The target is a YlxP-like protein from Halanaerobium, with this sequence: MIIASCKLKLYLPGLSSLKDKRHIIKSLLQKSKNKFNVAAAELESQDYLQTAVIGVVTVGNDYRYLQSIMDKYLDFIDTFHEFSVDDYEVNISR

The starting design is a 64-residue minibinder: SEDEFMSIVPSLLAYAISKLGDGVDPKKLIALLQELLDILAEGVTPENIKKAEDAADKFIADNQ

Predicted complex (target, then binder):
Amino acid sequence: MIIASCKLKLYLPGLSSLKDKRHIIKSLLQKSKNKFNVAAAELESQDYLQTAVIGVVTVGNDYRYLQSIMDKYLDFIDTFHEFSVDDYEVNISR
Amino acid sequence: SEDEFMSIVPSLLAYAISKLGDGVDPKKLIALLQELLDILAEGVTPENIKKAEDAADKFIADNQ
């Protein structure tokens, strides 16, 4: 069993309320779990209105398949107009 | 910190798999991962790390 994880740092320009940010992030997390077999949550969201950190984790038996899933997930993230990716980190091991 | 998240969650899952073997239902493993993420999303604190460790230990006990 191999574990794949992705940490995303997102930039959300133009927000005026944390309620709007929470709505966007909740929608992202739900769509992530619906389209991909992953666990997902927001990390360390409290410091800034216009930034968010998302953690995504999954498991599988095939390293190349998990790498393909992480690549497709990053492509999926790039389809959103509400935010852009400032930084990401992918780990696939064990 | 977020770096500890990227270390702790996979490490706890790997620990559970080492105790149970590769025969564990992937749906149950994803459910454990979501529980670990939800705990640590509140903050990577000593209290929440303990909660995450306890959740992994309970998962192991429930699936042995």

The site is largely a face of β-strands, where the target displays hydrophobic residues such as Ile3, Ala39, Leu43, Val57 and Val59, along with charged Lys7 and Glu44. The binder lays two helices against it. Helix 1 contributes Glu2, Asp3, Phe5, Met6, Pro10, Leu13 and Ile17, and helix 2 contributes Leu29, Ile30, Leu33, Gln34 and Leu37.

Every structure and binding outcome here is computed rather than measured. Each mutant is made from the parent, meaning the best design so far, and compared with it; substitutions are carried forward only when the mutant ranks higher.

The binder bearing Glu2Asp, Ile17Trp, Ile30Val and Ala41Arg is predicted to engage the target far less tightly than the parent does. The shorter Asp2 loses the salt bridges to target Lys7 and Lys9, yet stays near the like charge of target Glu44. Val30 gives up target Thr58, while the larger Trp17 and Arg41 find no firm new partners. Binder Leu29 and Leu37 also slip off target Met1 and Val57, respectively. No one substitution can be blamed.

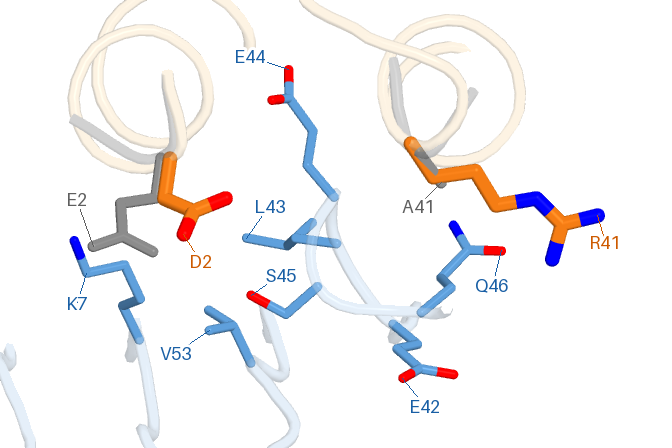
Glu2Asp and Ala41Arg near target Lys7, Glu42, Leu43 and Glu44, with old side chains in gray, new ones in orange and target residues in blue. Each close-up shows one of several predicted models, with close polar atoms joined by dashes; the text counts only contacts that most of the models share.

Scoring Ile30Leu suggests essentially unchanged predicted binding. Both side chains reach from helix 2 to target Asn37 and Val38, and leucine trades target Thr58 for Ala39. This spot seems to accept hydrophobic side chains with different branching. A tie does not replace the parent, so Ile30 stays.

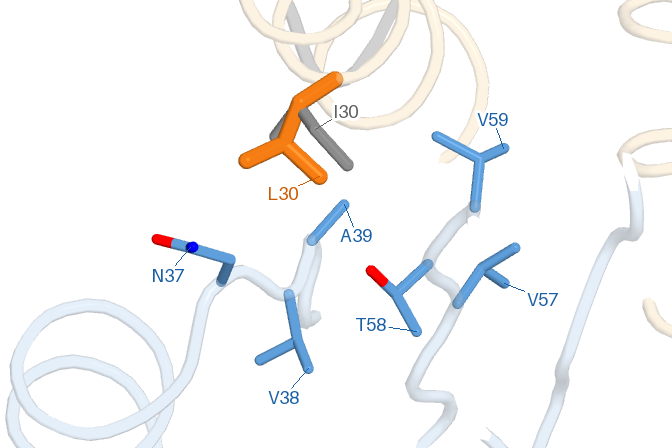
Ile30Leu beside target Asn37, Val38, Ala39 and Thr58.

Asp22Ala is binding-neutral in the prediction. The aspartate, in a binder loop, only grazes target Met1, and alanine makes no lasting contact. Binder Leu13 also loses target Val59 without evident cost. The loop's carboxylate probably contributes little to the interface.

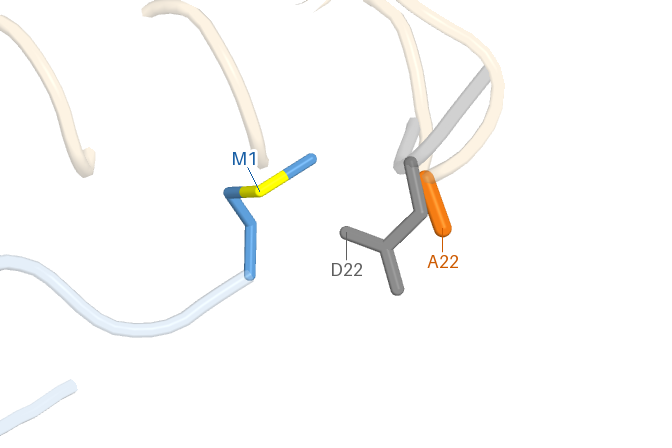
Asp22Ala shown with target Met1.

With Ser11Gln, Leu29Tyr, Leu33Tyr and Gln34Trp, the binder is expected to hold the target far more weakly than the parent does. It cannot be placed reliably, so only the old contacts offer clues. Ser11 has no steady partner, but Leu29 rests on target Met1 and Val59, Leu33 on target Val57 and Thr58, and Gln34 on target Ala39. Three aromatic side chains may be too bulky for this face of helix 2.

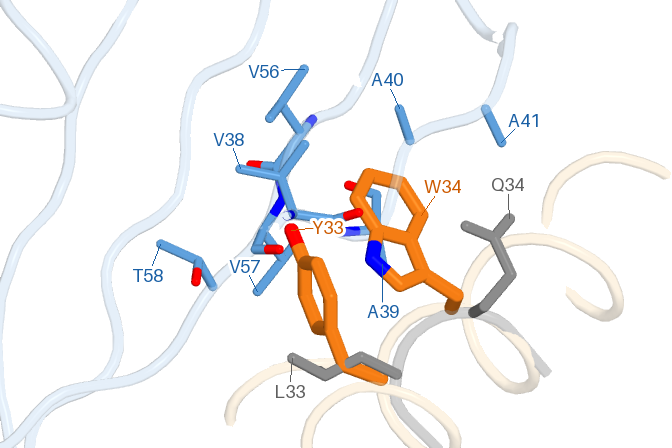
Gln34Trp and Leu33Tyr, laid onto the parent's pose, with target Ala39, Ala40, Val57 and Thr58.

Modelling Gln34Val suggests much poorer binding, with no dependable bound arrangement. The parent's glutamine lies against target Ala39 and forms a hydrogen bond with the backbone of target Ala40. Valine's short, nonpolar side chain cannot make that bond, and branching at the β-carbon is less favorable in a helix. Either effect could contribute.

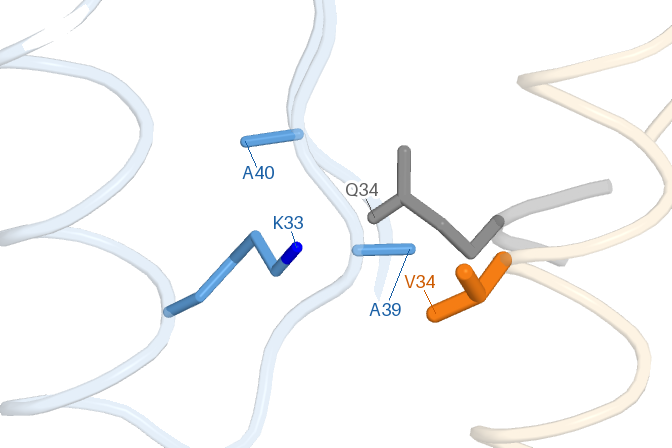
Gln34Val near target Lys33, Ala39 and Ala40.

Together, Phe5Val, Ala14Tyr, Ile30Leu and Leu37Lys are a large predicted loss for binding, and the mutant's position on the target is uncertain. Ile30Leu is neutral alone, which casts suspicion on the others. Lys37 brings a charge to where leucine covered target Ala39, Ala40 and Val57. Val5 removes the ring that met target Leu43 and Gly55, and Tyr14 adds bulk near target Ile3. Their effects cannot be separated.

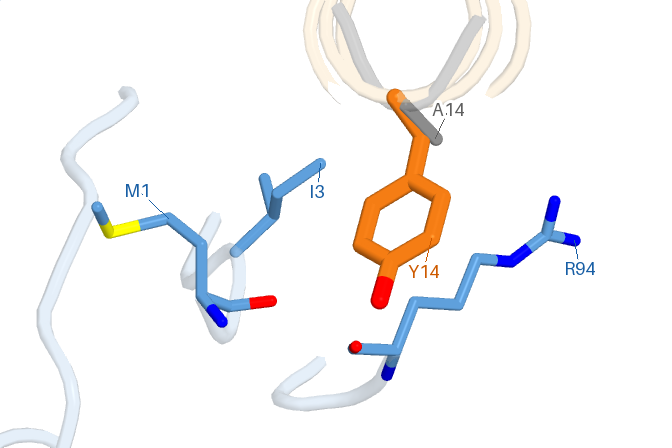
Ala14Tyr, superimposed on the parent's pose, with target Met1, Ile3 and Arg94.

The Leu33Met mutant is computed to engage the target about as tightly as the parent does. Methionine keeps leucine's contacts with target Val57 and Thr58 and extends to Val59, while binder Pro10 parts from target Ile3. A flexible hydrophobic chain apparently serves equally well here, and the extra reach brings no net benefit.

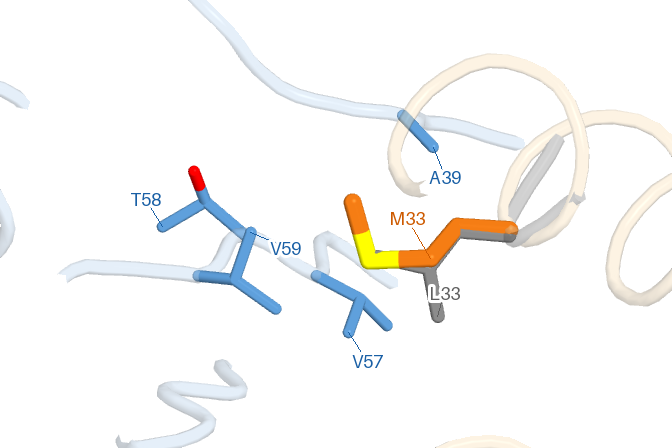
Leu33Met against target Val57, Thr58 and Val59.

Scoring Ile30Ser suggests far poorer modelled binding, and no convincing complex emerges. Isoleucine fits against target Asn37, Val38 and Thr58, whereas serine is small and polar. Since leucine is tolerated at the same position, the likely problem is the loss of nonpolar surface.

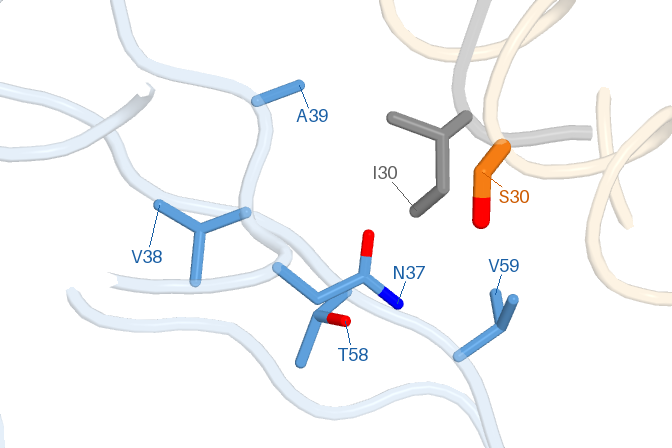
Ile30Ser with target Asn37, Val38 and Thr58.

Met6Leu is predicted to be binding-neutral. The methionine on helix 1 stretches along target Ser5, Cys6 and Lys7. Leucine keeps target Lys7 but exchanges the other two for Leu43, and this new hydrophobic contact may offset what is lost.

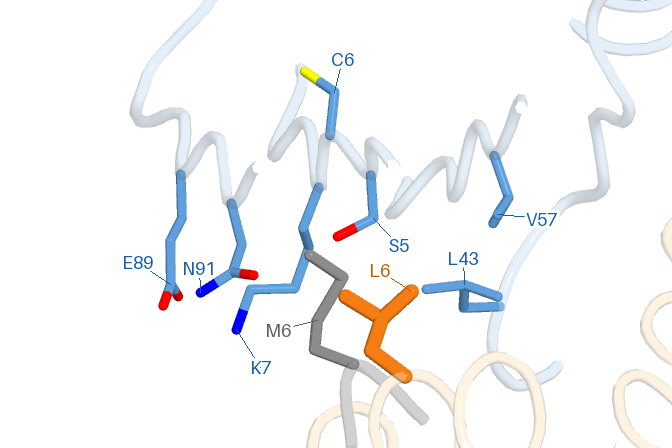
Met6Leu near target Ser5, Cys6, Lys7 and Leu43.

The binder carrying Glu2Leu, Phe5Tyr, Leu13Phe and Ala41Met is predicted to bind far less tightly than the parent does, and its docking is unresolved. Leu2 cannot form salt bridges with target Lys7 and Lys9, and Tyr5 adds a hydroxyl to the ring that met target Leu43 and Gly55. Phe13 enlarges the side chain facing target Ile3 and Val59, while Met41 lengthens one at the rim. Crowding is plausible, but the cause is not isolated.

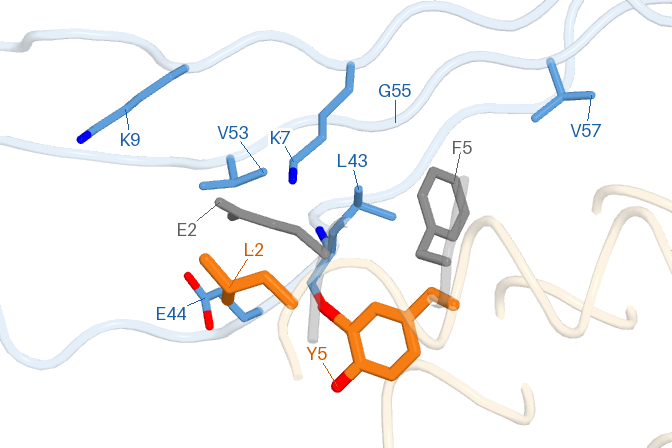
Glu2Leu and Phe5Tyr with target Lys7, Lys9, Leu43, Glu44 and Gly55.

Modelling Leu33Lys suggests much weaker binding and leaves the binder without a well-defined placement. The parent's leucine covers target Val57 and Thr58. Methionine, also long and flexible, is accepted there, so charge is the more plausible cause. Burying an ammonium group strips away its water, a cost that is hard to repay without an acidic partner.

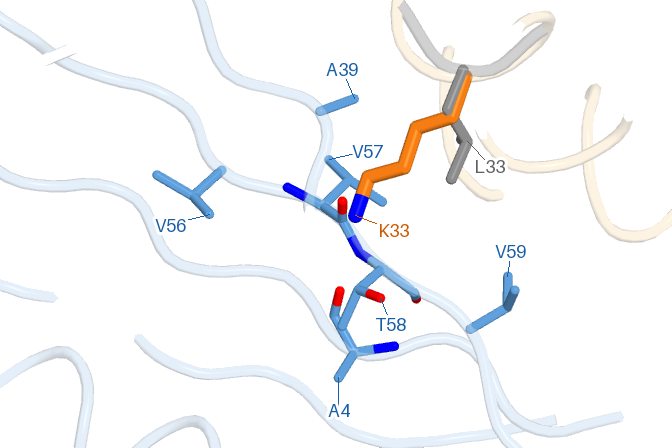
Leu33Lys, laid onto the parent's pose, among target Ala39, Val57, Thr58 and Val59.

Leu37Ile is a loss for predicted binding. On helix 2, isoleucine retains target Ala39 and Val57 and touches target Ala41 in place of Ala40. So small a shift does not clearly explain the result. The two side chains are isomers, so the difference may lie in shape or in leucine's greater preference for helices.

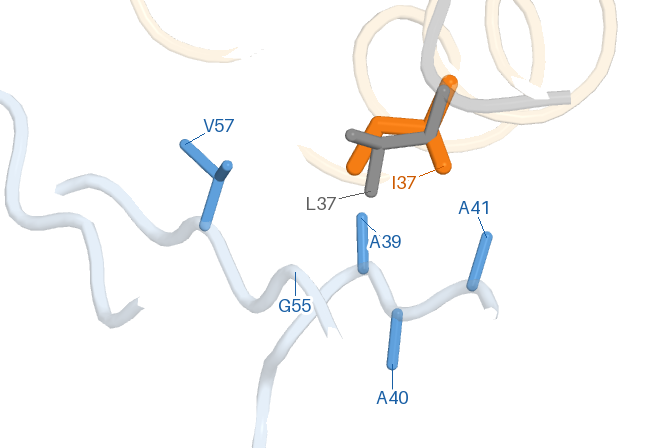
Leu37Ile against target Ala39, Ala40, Ala41 and Val57.

The binder bearing Ala41Tyr is expected to engage the target less tightly than the parent does. The binder's alanine, on helix 2, only brushes target Ala41, Glu42 and Leu43. Tyrosine settles against target Glu42, but binder Leu37 loses target Val57. A contact gained at the rim may come at the expense of a more valuable one in the hydrophobic center.

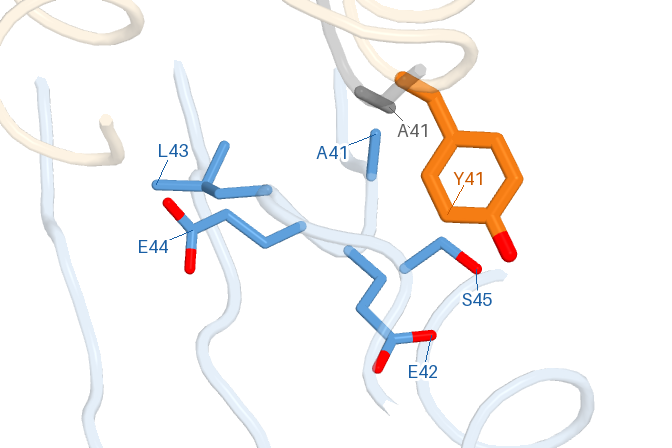
Ala41Tyr beside target Ala41, Glu42 and Leu43.

Scoring Gln34Arg suggests poorer computed binding. Arginine keeps target Ala39, leans on target Lys33 and forms hydrogen bonds to the backbone of target Lys33 and Val38, but the bond to target Ala40 is gone. Contacts also shift elsewhere, with binder Pro10 leaving target Ile3. Neither valine nor arginine matches glutamine here, which suggests that its particular backbone bond matters more than having additional hydrogen bonds.

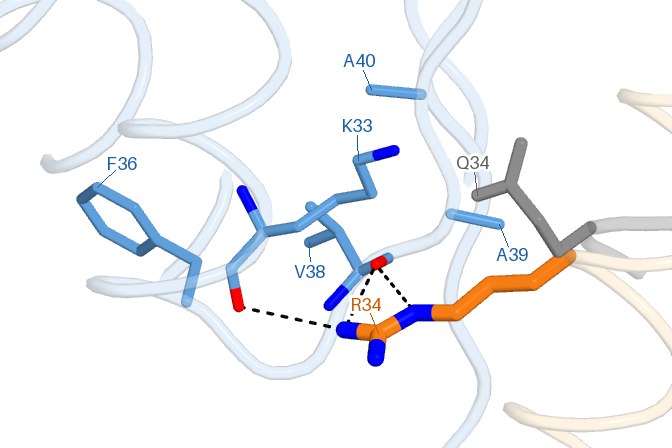
Gln34Arg with target Lys33, Val38, Ala39 and Ala40.

The combination of Glu2Asn, Met6Thr, Leu33Asn and Ala41Arg is a large loss for modelled binding, and yields no trustworthy complex. Thr6 and Asn33 put shorter, polar side chains where hydrophobic ones covered target Ser5 to Lys7 and target Val57 and Thr58. Asn2 removes a charge, and Arg41 adds one at the rim. Lost hydrophobic packing is a reasonable guess, though any of the four could contribute.

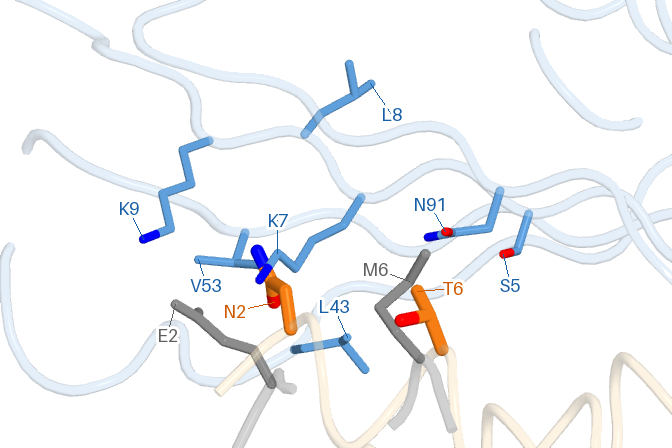
Met6Thr and Glu2Asn, overlaid on the parent's pose, with target Ser5, Lys7, Lys9 and Leu43.

The binder bearing Glu2Ala is predicted to engage the target more tightly than the parent does. Glutamate, at the start of helix 1, forms salt bridges with target Lys7 and Lys9 but also sits close to the negative target Glu44. Alanine gives up those bridges and nestles against target Leu43 and Glu44, and binder Met6 now reaches Leu43 too. Relief from repulsion and closer packing may outweigh the salt bridges, which are often worth little on a wet surface. Leucine and asparagine also removed this charge, but their accompanying substitutions could have hidden any benefit. This mutant becomes the parent.

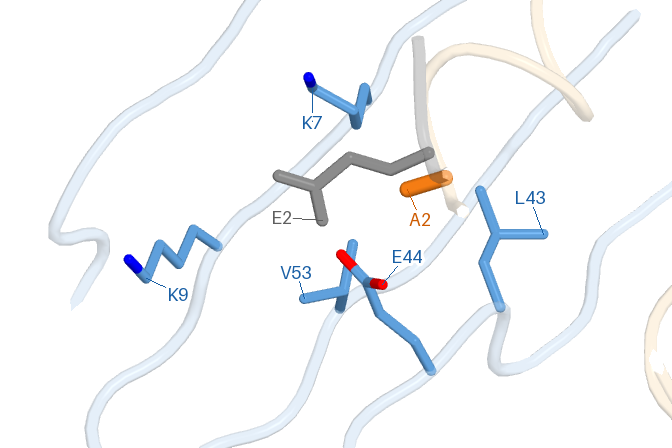
Glu2Ala near target Lys7, Lys9, Leu43 and Glu44.

Modelling Phe5Ile suggests far better binding to the target. In the current parent, phenylalanine touches target Leu43, and isoleucine does the same, so the position's own contacts do not explain the gain. The change appears next door, where binder Met6 adds target Gly55 and Val57. Removing the ring may let helix 1 sit closer to the strands while keeping Leu43 covered. The smaller valine was tried only with other substitutions, so its own effect is unknown. Ile5 is carried forward with Ala2.

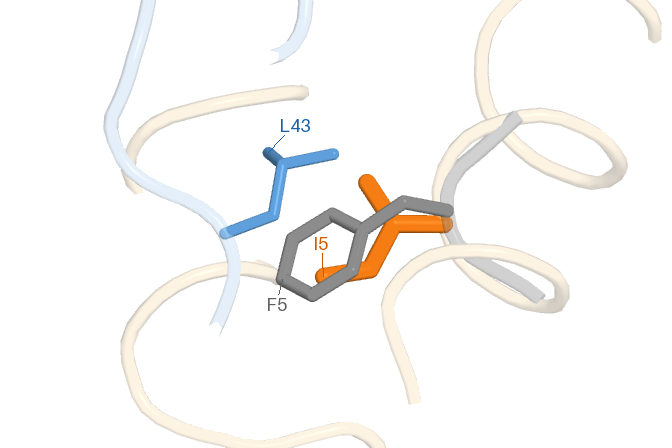
Phe5Ile against target Leu43.

Leu29Lys is binding-neutral by prediction. Lysine keeps leucine's contacts with target Met1 and Val59. Elsewhere, binder Leu13 and Asp22 pick up target Met1, and Ile30 picks up target Thr58, with no net benefit. Unlike position 33, this spot may be exposed enough for lysine to pack with its carbon chain while its charge stays in water. The parent keeps Leu29.

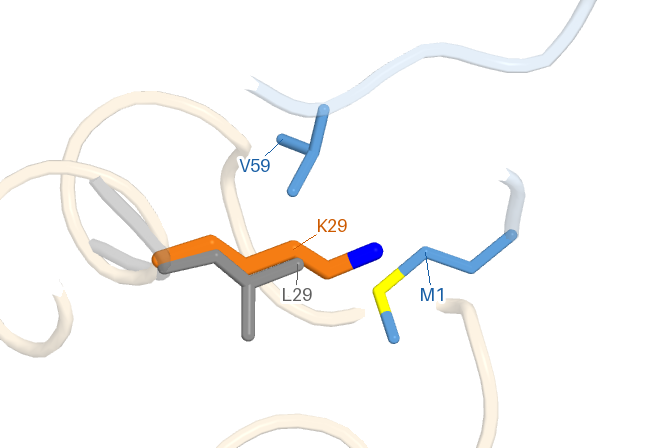
Leu29Lys with target Met1 and Val59.

The binder bearing Ala14Arg, Asp22Ser, Ile30Val and Leu33Ala is computed to engage the target more tightly than the parent does. Where Ala14 hardly reached target Ile3, arginine lies against target Ile3 and Arg94 and forms hydrogen bonds to target Ser93 and the backbone of Arg94. Ser22 just skims target Met1. On helix 2, Val30 keeps target Val38 and swaps Asn37 for Ala39, while Ala33 keeps target Val57 but loses Thr58. Binder Pro26 gains target Met1, and Met6 leaves target Val57. The arginine's contacts are an attractive explanation, but the smaller side chains might also help helix 2 settle, and no mutant separates these effects. All four substitutions are kept.

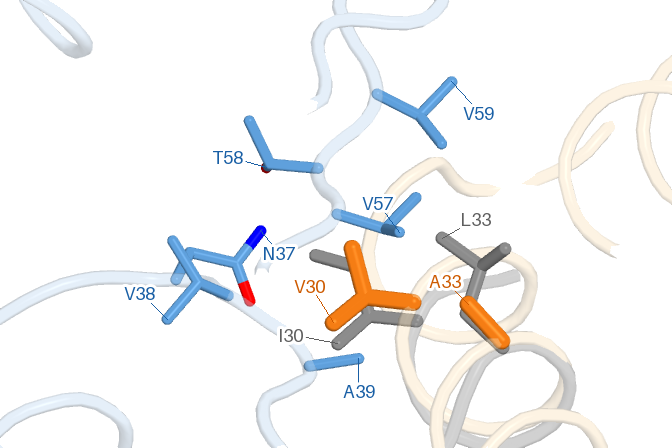
Ile30Val and Leu33Ala with target Asn37, Val38, Ala39, Val57 and Thr58.

The best design overall carries Glu2Ala, Phe5Ile, Ala14Arg, Asp22Ser, Ile30Val and Leu33Ala. Its predicted binding is far better than that of the start, and its interface is modelled with confidence. Its sequence is: SADEIMSIVPSLLRYAISKLGSGVDPKKLVALAQELLDILAEGVTPENIKKAEDAADKFIADNQ

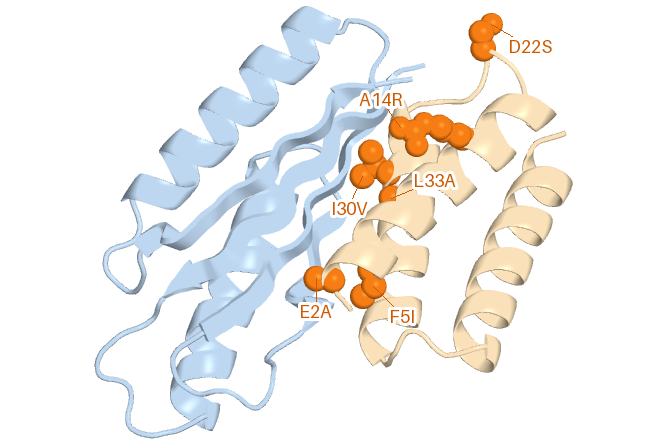
The whole final complex, with the target in pale blue, the binder in pale orange and the side chains that differ from the start as orange spheres.

Against this target, the predictions favor two helices that cover the strands with modestly sized nonpolar side chains. On helix 1, that means alanine at position 2 beside target Leu43 and Glu44, isoleucine at 5, and methionine or leucine at 6, with Pro10, Leu13 and Ile17 covering target Ile3 and Met1. On helix 2, position 30 takes an aliphatic side chain against target Val38, position 33 a nonpolar one over target Val57, and position 37 prefers leucine to isoleucine. Valine at 30 and alanine at 33 are supported only in combination with Arg14 and Ser22.

The favored polar contacts are specific: binder Gln34 bonds to the backbone of target Ala40, Asp3 pairs with target Lys7, and Arg14 reaches target Ser93 and Arg94. Binder positions 22 and 29 appear more forgiving. The predictions argue against an acidic residue at 2, serine at 30, a charge at 33, replacing the glutamine at 34, and bulk at 41.